The target is a translation elongation factor-like protein from a Chloroflexota bacterium.

Target sequence: MEEELQYVGVVTRFFTRISVAVVMLEDELYLDDWVLIYGPQTNVEQQVTSIQVNHQAIDKGEPGEEIAIKVDELVREGDEVYLILAEA

Starting nanobody, numbered sequentially along the chain: DVQLQASGGGSVQAGGSLRLSCVASQNVSSFPLLGWYRQVPGSQRERVALIIRSRIFYAGSVEGRFTISRDNAKNSIYLQMNNLKPEDSAVYYCRAEQSSDYWGQGTQVTVSS

All structures and binding effects described here are inferred by computation, not measured.

## Step 1: Ser54 and Phe57

Two edits are made in the binder's CDR2: serine 54 to arginine and phenylalanine 57 to tyrosine. Ser54 has no lasting contact with the target, while Phe57 lies against target Leu5, Gln6, Tyr7 and Tyr82. The predicted affinity of the variant, set against the parent (the best design so far), comes out about even, and the parent stays. Arg54 finds no steady partner and Tyr57 keeps the same neighbours, which suggests that neither adds much here.

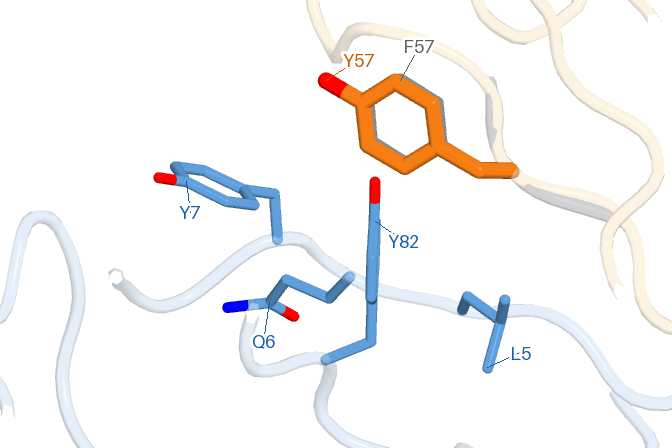
Phenylalanine 57 to tyrosine, with the old side chain in gray, the new one in orange, and target Leu5, Gln6, Tyr7 and Tyr82 in blue. Here and below, any dashes link polar atoms that lie close in one sampled model; the text goes by what most predictions agree on, which may be fewer bonds.

## Step 2: Pro32 and Leu33

The edits are proline 32 to tryptophan and leucine 33 to isoleucine, at CDR1 positions that both rest on target Tyr38. Once they are made, the predicted interaction is severely undermined, and both are dropped. The binder can no longer be placed reliably, so contacts cannot show which edit is responsible.

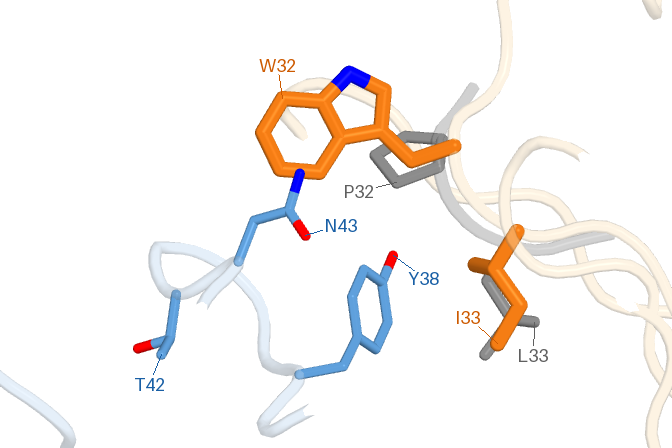
Proline 32 to tryptophan and leucine 33 to isoleucine, with target Tyr38, Thr42 and Asn43.

## Step 3: Ile56 and Phe57

This step changes isoleucine 56 to tryptophan and phenylalanine 57 to tryptophan. Ile56 forms backbone-to-backbone hydrogen bonds with target Glu3 and Leu5, and Phe57 covers the patch around target Tyr7. Benchmarked against the parent, the variant ranks far lower for predicted binding and is discarded. No dependable binding geometry emerges. Two adjacent indole rings may be too bulky where the backbones must meet.

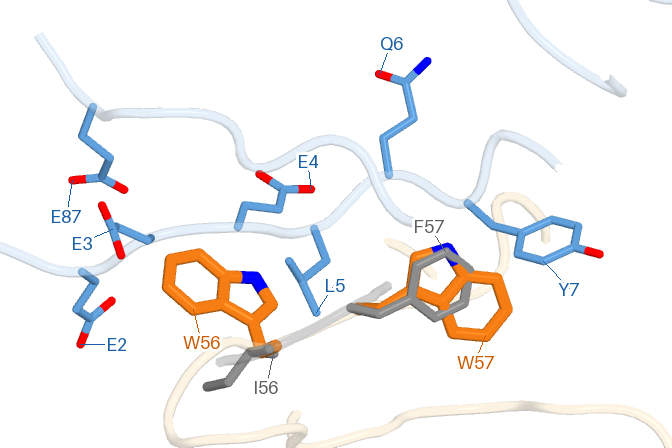
Isoleucine 56 and phenylalanine 57 to tryptophan, with target Glu2 through Tyr7 and Glu87.

## Step 4: Ser54 and Arg55

The edits are serine 54 to arginine and arginine 55 to phenylalanine. Ser54 has no steady partner, whereas Arg55 lies along target Glu3, Leu5 and Ile84 and forms salt bridges with Glu3 and Glu45. The computed affinity comes out far ahead of the parent's, and the variant becomes the new parent.

Arg54 takes over both salt bridges, while Phe55 sits against target Glu3, Leu5, Leu36, Glu45 and Ile84. The likely explanation is a division of labour: an aromatic ring covers the aliphatic patch, and the positive charge reaches the glutamates from one position away. Arg54 made no steady contact in step 1, when Arg55 was still present, so the edits appear to cooperate.

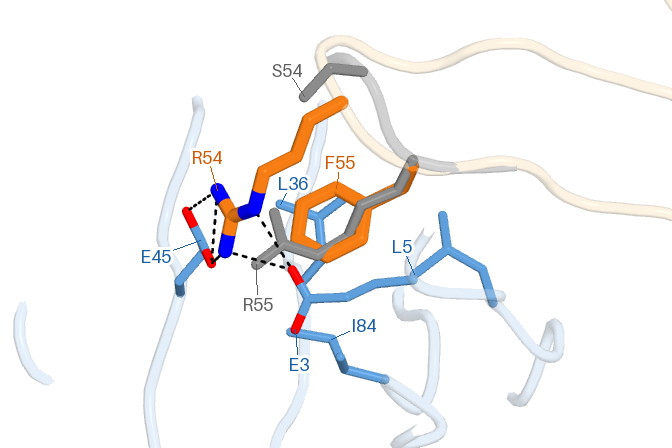
Arginine 55 to phenylalanine and serine 54 to arginine, with target Glu3, Leu5, Leu36, Glu45 and Ile84.

## Step 5: Phe57

Phenylalanine 57 to tyrosine is made alone, at the ring touching target Leu5, Gln6, Tyr7 and Tyr82. With this edit, the modelled interaction is preserved much as in the parent, which is retained. Tyr57 loses touch with Gln6 but keeps the other neighbours, suggesting that the ring matters more than the hydroxyl.

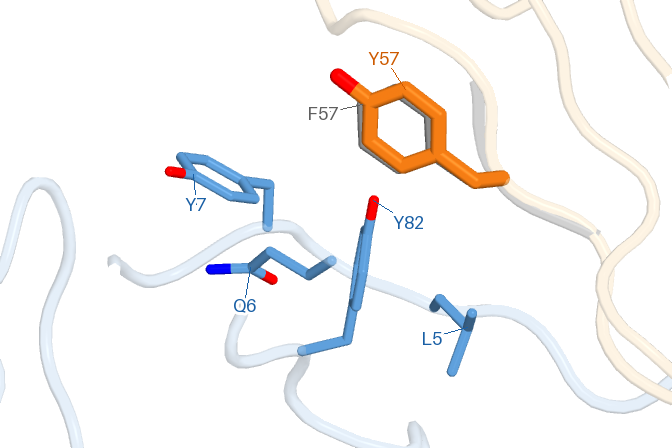
Phenylalanine 57 to tyrosine, beside target Leu5, Gln6, Tyr7 and Tyr82.

## Step 6: Glu97

The edit is glutamate 97 to isoleucine in CDR3, where Glu97 hydrogen-bonds to target Tyr38. Against the parent, the variant ranks far lower for predicted binding and is not kept. Ile97 only grazes target Tyr38 and Pro40. Elsewhere, binder Arg54 gains a backbone hydrogen bond to target Glu3, and binder Ile56 meets target Glu4. These gains apparently cannot replace the bond to Tyr38, which a hydrocarbon side chain is unable to make.

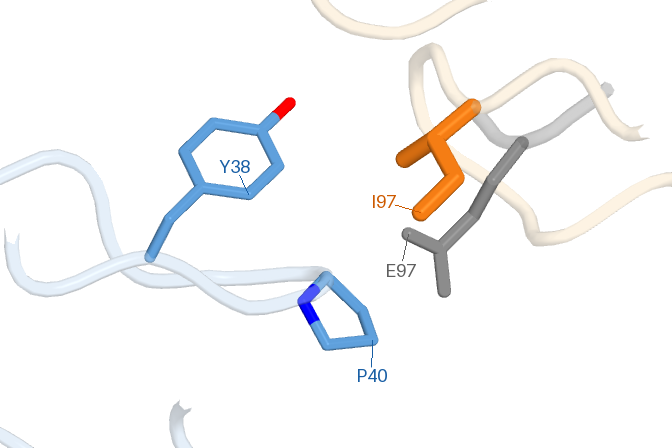
Glutamate 97 to isoleucine, with target Tyr38 and Pro40.

## Step 7: Ile52 and Ile56

Isoleucine 52 to valine is paired with isoleucine 56 to asparagine. Ile52 nestles among target Leu5, Tyr38 and Tyr82, while Ile56 touches target Glu2 and pairs with the backbone of Glu3 and Leu5. Predicted affinity comes out far behind that of the parent, which stands. The modelled complex is too uncertain for its contacts to be read. A smaller residue at 52 might leave a gap, and asparagine might favor an extended backbone less, but neither edit is tested alone.

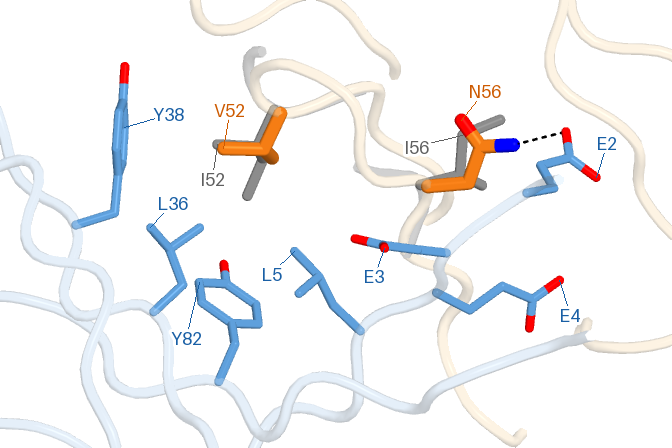
Isoleucine 56 to asparagine and isoleucine 52 to valine, with target Glu2 through Leu5, Leu36, Tyr38 and Tyr82.

## Step 8: Arg53

The edit is arginine 53 to asparagine, at a CDR2 residue that leans on target Asn43. Once it is made, the predicted interaction is strengthened, and the edit is carried forward. Asn53 hydrogen-bonds to Asn43, although binder Phe55 loses contact with target Leu36. A short amide probably matches the target's amide better than a long, flexible, charged side chain does.

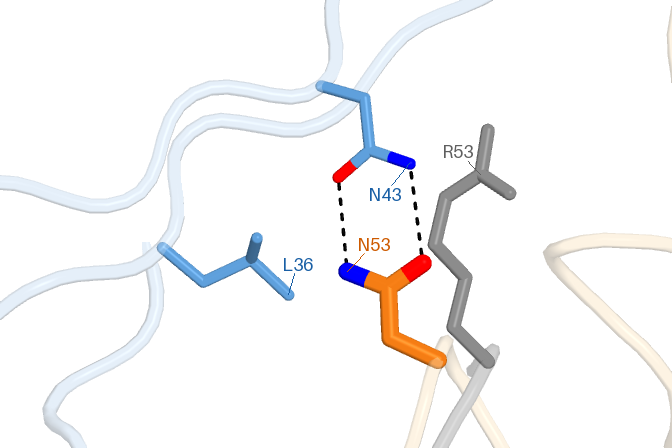
Arginine 53 to asparagine, with target Leu36 and Asn43.

## Step 9: Phe55 and Glu97

The edits are phenylalanine 55 to tyrosine and glutamate 97 to valine. Phe55 contacts target Glu3, Leu5, Glu45 and Ile84, and Glu97 both touches and hydrogen-bonds to target Tyr38. Benchmarked against the parent, the variant ranks far lower for computed binding and is dropped. Tyr55 keeps the ring's contacts and adds a hydrogen bond to Glu45, but Val97 scarcely reaches Tyr38. The resemblance to step 6 makes position 97 the likelier cause, though a cost from Tyr55 cannot be excluded.

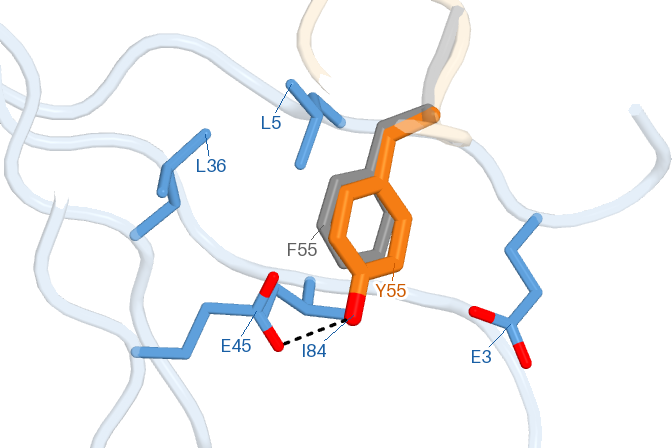
Phenylalanine 55 to tyrosine, with target Glu3, Leu5, Leu36, Glu45 and Ile84.

## Step 10: Leu33 and Phe57

Leucine 33 to tryptophan accompanies phenylalanine 57 to tyrosine. Leu33 rests on target Tyr38, and Phe57 on target Leu5, Tyr7 and Tyr82. The variant's expected affinity comes out far behind, so the parent is unchanged. Trp33 spans Tyr38 and Tyr82, while Tyr57 retains only Leu5. Since tyrosine was tolerated in step 5, the large indole is the probable cause, perhaps by disturbing how CDR2 sits on Tyr82.

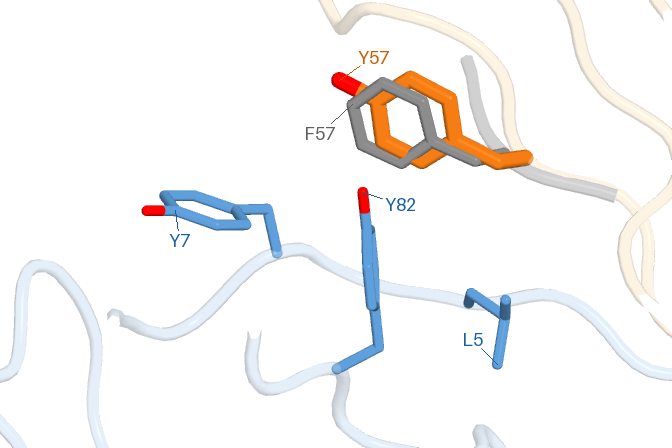
Phenylalanine 57 to tyrosine, with target Leu5, Tyr7 and Tyr82.

## Step 11: Pro32 and Phe57

The edits are proline 32 to glutamate and phenylalanine 57 to tyrosine. Pro32 touches target Tyr38, and Phe57 target Leu5, Tyr7 and Tyr82. Once both are made, the predicted interaction is roughly preserved, and the parent stays. Glu32 still meets Tyr38 and also touches and hydrogen-bonds to target Asn43, while Tyr57 keeps the ring's neighbours. The new bond may merely offset the cost of partly burying a charge or losing proline's rigidity.

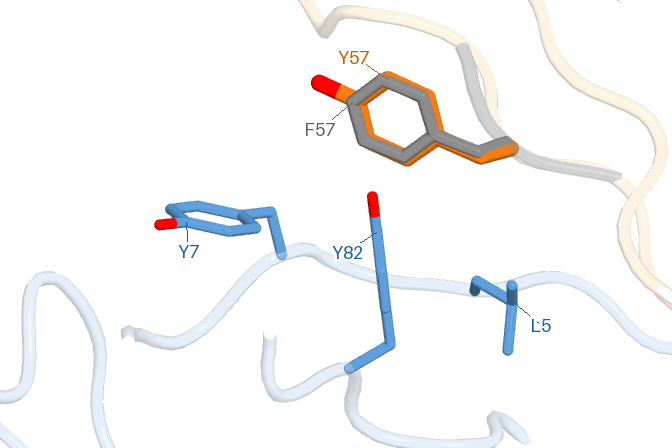
Phenylalanine 57 to tyrosine, beside target Leu5, Tyr7 and Tyr82.

## Step 12: Phe57

Phenylalanine 57 to tyrosine is made alone on the parent carrying Asn53, where the ring contacts target Leu5, Tyr7 and Tyr82. The variant ranks about equally with the parent for predicted binding and is not adopted. Its ring has the same partners, so the two aromatic residues again appear interchangeable.

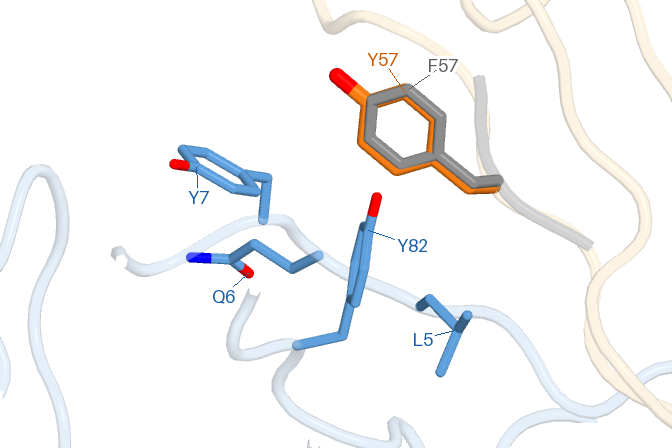
Phenylalanine 57 to tyrosine, with target Leu5, Gln6, Tyr7 and Tyr82.

## Step 13: Leu50 and Phe55

This step changes leucine 50 to proline and phenylalanine 55 to isoleucine. Leu50 only brushes target Tyr82, while Phe55 lies on target Glu3, Leu5, Glu45 and Ile84. Computed affinity, set against the parent, comes out far behind, and both edits are discarded.

Pro50 makes no lasting contact, and Ile55 trades target Glu45 for Glu4. Binder Arg54 loses both salt bridges, and binder Ile56 its backbone bond to target Glu3. New contacts from binder Arg47, Asn53 and Phe57, to target Tyr82, Glu45 and Gln6 respectively, do not compensate. CDR2 seems to have shifted, whether through proline's backbone constraint or the missing ring.

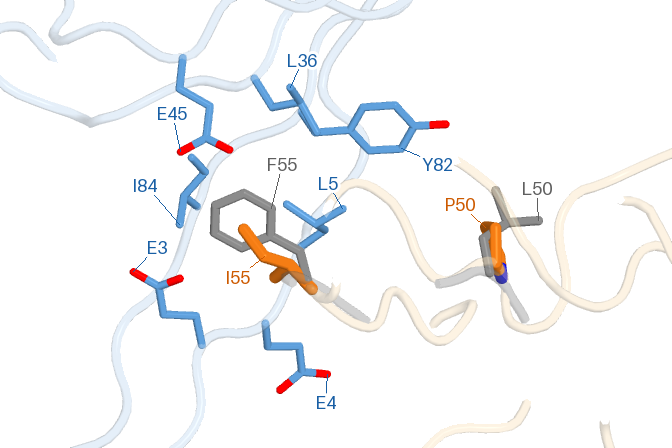
Phenylalanine 55 to isoleucine and leucine 50 to proline, with target Glu3, Glu4, Leu5, Leu36, Glu45, Tyr82 and Ile84.

## Step 14: Leu33 and Ile51

The edits are leucine 33 to aspartate and isoleucine 51 to leucine. Leu33 touches target Tyr38, and Ile51 has no steady target contact. Once they are made, the modelled interaction is greatly undermined, and the parent remains. Leu51 also lacks a partner. Asp33 touches and hydrogen-bonds to Tyr38, but that tyrosine loses its contact with binder Pro32 and its bond to binder Glu97. The new carboxylate may compete with Glu97, although Leu51 could also contribute.

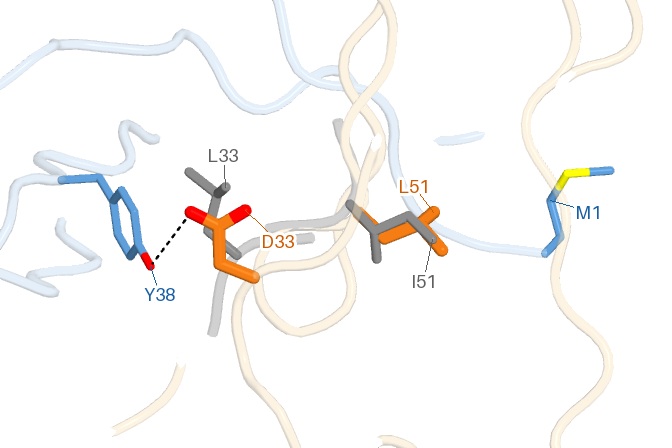
Leucine 33 to aspartate and isoleucine 51 to leucine, with target Met1 and Tyr38.

## Step 15: Phe57 and Glu97

Phenylalanine 57 to tyrosine is combined with glutamate 97 to aspartate. Phe57 contacts target Leu5, Tyr7 and Tyr82, and Glu97 touches and hydrogen-bonds to target Tyr38. Benchmarked against the parent, the variant ranks higher for predicted binding, and both edits are carried forward.

Tyr57 keeps the same partners, Asp97 retains just the hydrogen bond, and the binder's framework Arg47 gains contact with target Tyr82. Because Tyr57 alone was neutral on this parent in step 12, the gain probably depends on Asp97. The shorter acid may make the same bond with less flexibility to give up.

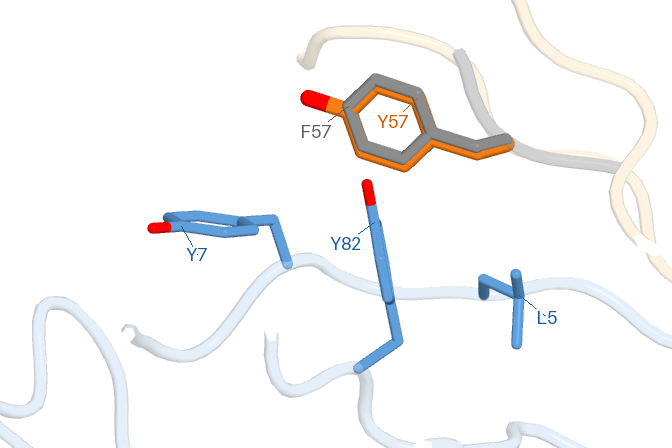
Phenylalanine 57 to tyrosine, near target Leu5, Tyr7 and Tyr82.

## Step 16: Leu33

The edit is leucine 33 to alanine, at the side chain resting on target Tyr38. Predicted affinity comes out far behind the parent's, and leucine stays. Ala33 still touches Tyr38, but binder Pro32 no longer does, and binder Arg47 parts from target Tyr82. A methyl group seems too small to support the surrounding packing.

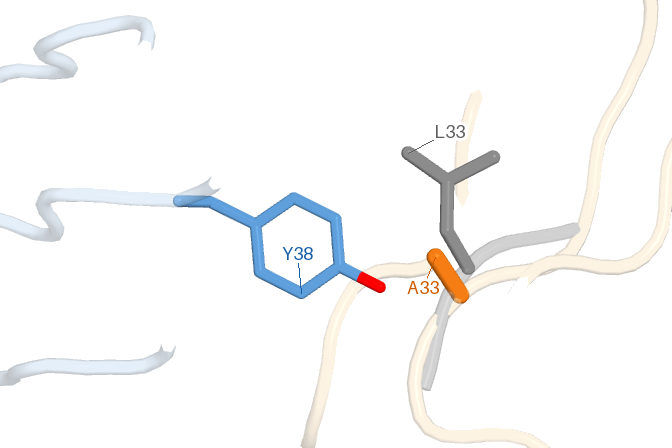
Leucine 33 to alanine, with target Tyr38.

## Step 17: Leu33 and Ile52

The edits are leucine 33 to phenylalanine and isoleucine 52 to leucine. Both old residues touch target Tyr38, and Ile52 also meets target Leu5, Leu36 and Tyr82. With these edits, the predicted interaction is severely undermined, and neither is kept. Both positions retain their partners, and only the contact between binder Arg47 and target Tyr82 disappears. The contacts do not explain so large a loss.

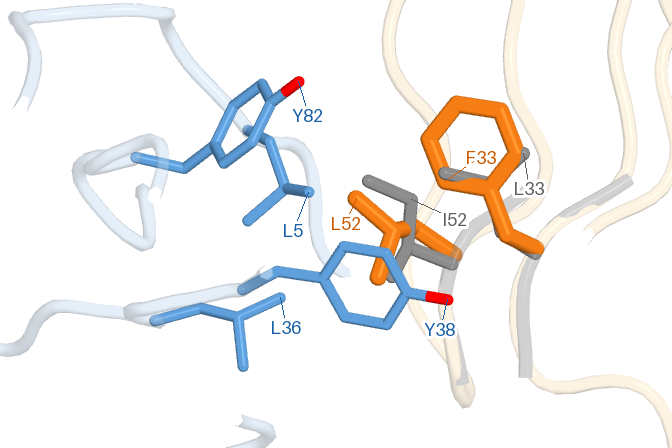
Isoleucine 52 to leucine and leucine 33 to phenylalanine, with target Leu5, Leu36, Tyr38 and Tyr82.

## Step 18: Leu33

Leucine 33 to phenylalanine is made alone, at the contact with target Tyr38. Against the parent, the variant ranks lower for computed binding and is set aside. Phe33 still touches Tyr38, but binder Arg47 again loses target Tyr82, perhaps because the ring alters how the binder is seated. The loss is smaller than in step 17, implying that Leu52 carried its own cost there.

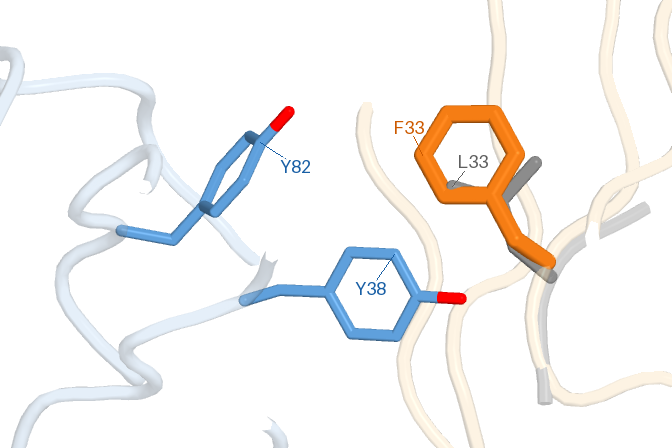
Leucine 33 to phenylalanine, with target Tyr38 and Tyr82.

## The resulting design

The best design is that of step 15, predicted to bind far better than the starting nanobody. It carries Asn53, Arg54, Phe55, Tyr57 and Asp97.

Final sequence: DVQLQASGGGSVQAGGSLRLSCVASQNVSSFPLLGWYRQVPGSQRERVALIINRFIYYAGSVEGRFTISRDNAKNSIYLQMNNLKPEDSAVYYCRADQSSDYWGQGTQVTVSS

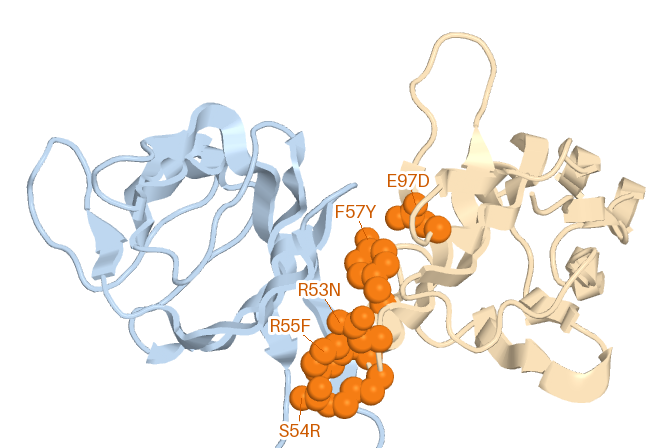
The whole final complex, with the target in pale blue, the binder in pale orange and the side chains that differ from the start as orange spheres.

The predictions favor a binder whose CDR2 pairs with the backbone of target Glu3 and Leu5 through Ile56 and covers the neighbouring hydrophobic strand surface. That cover comes from isoleucine at 52, phenylalanine at 55, and either phenylalanine or tyrosine at 57. Around it they favor matched polar groups: binder Arg54 for target Glu3 and Glu45, and binder Asn53 for target Asn43. The binder's Arg47, never edited, adds a salt bridge to target Glu80.

At target Tyr38, the predictions favor leucine at binder position 33 and a hydrogen-bonding acid at 97, preferably aspartate, while position 32 accepts proline or glutamate. They disfavor a much smaller or an aromatic residue at 33, an aliphatic one at 97, and probably leucine at 52. Tryptophan at 32, 56 or 57, isoleucine or aspartate at 33, proline at 50, valine at 52, isoleucine at 55 and asparagine at 56 also warrant caution, though each fares poorly only as part of a pair and is untested alone.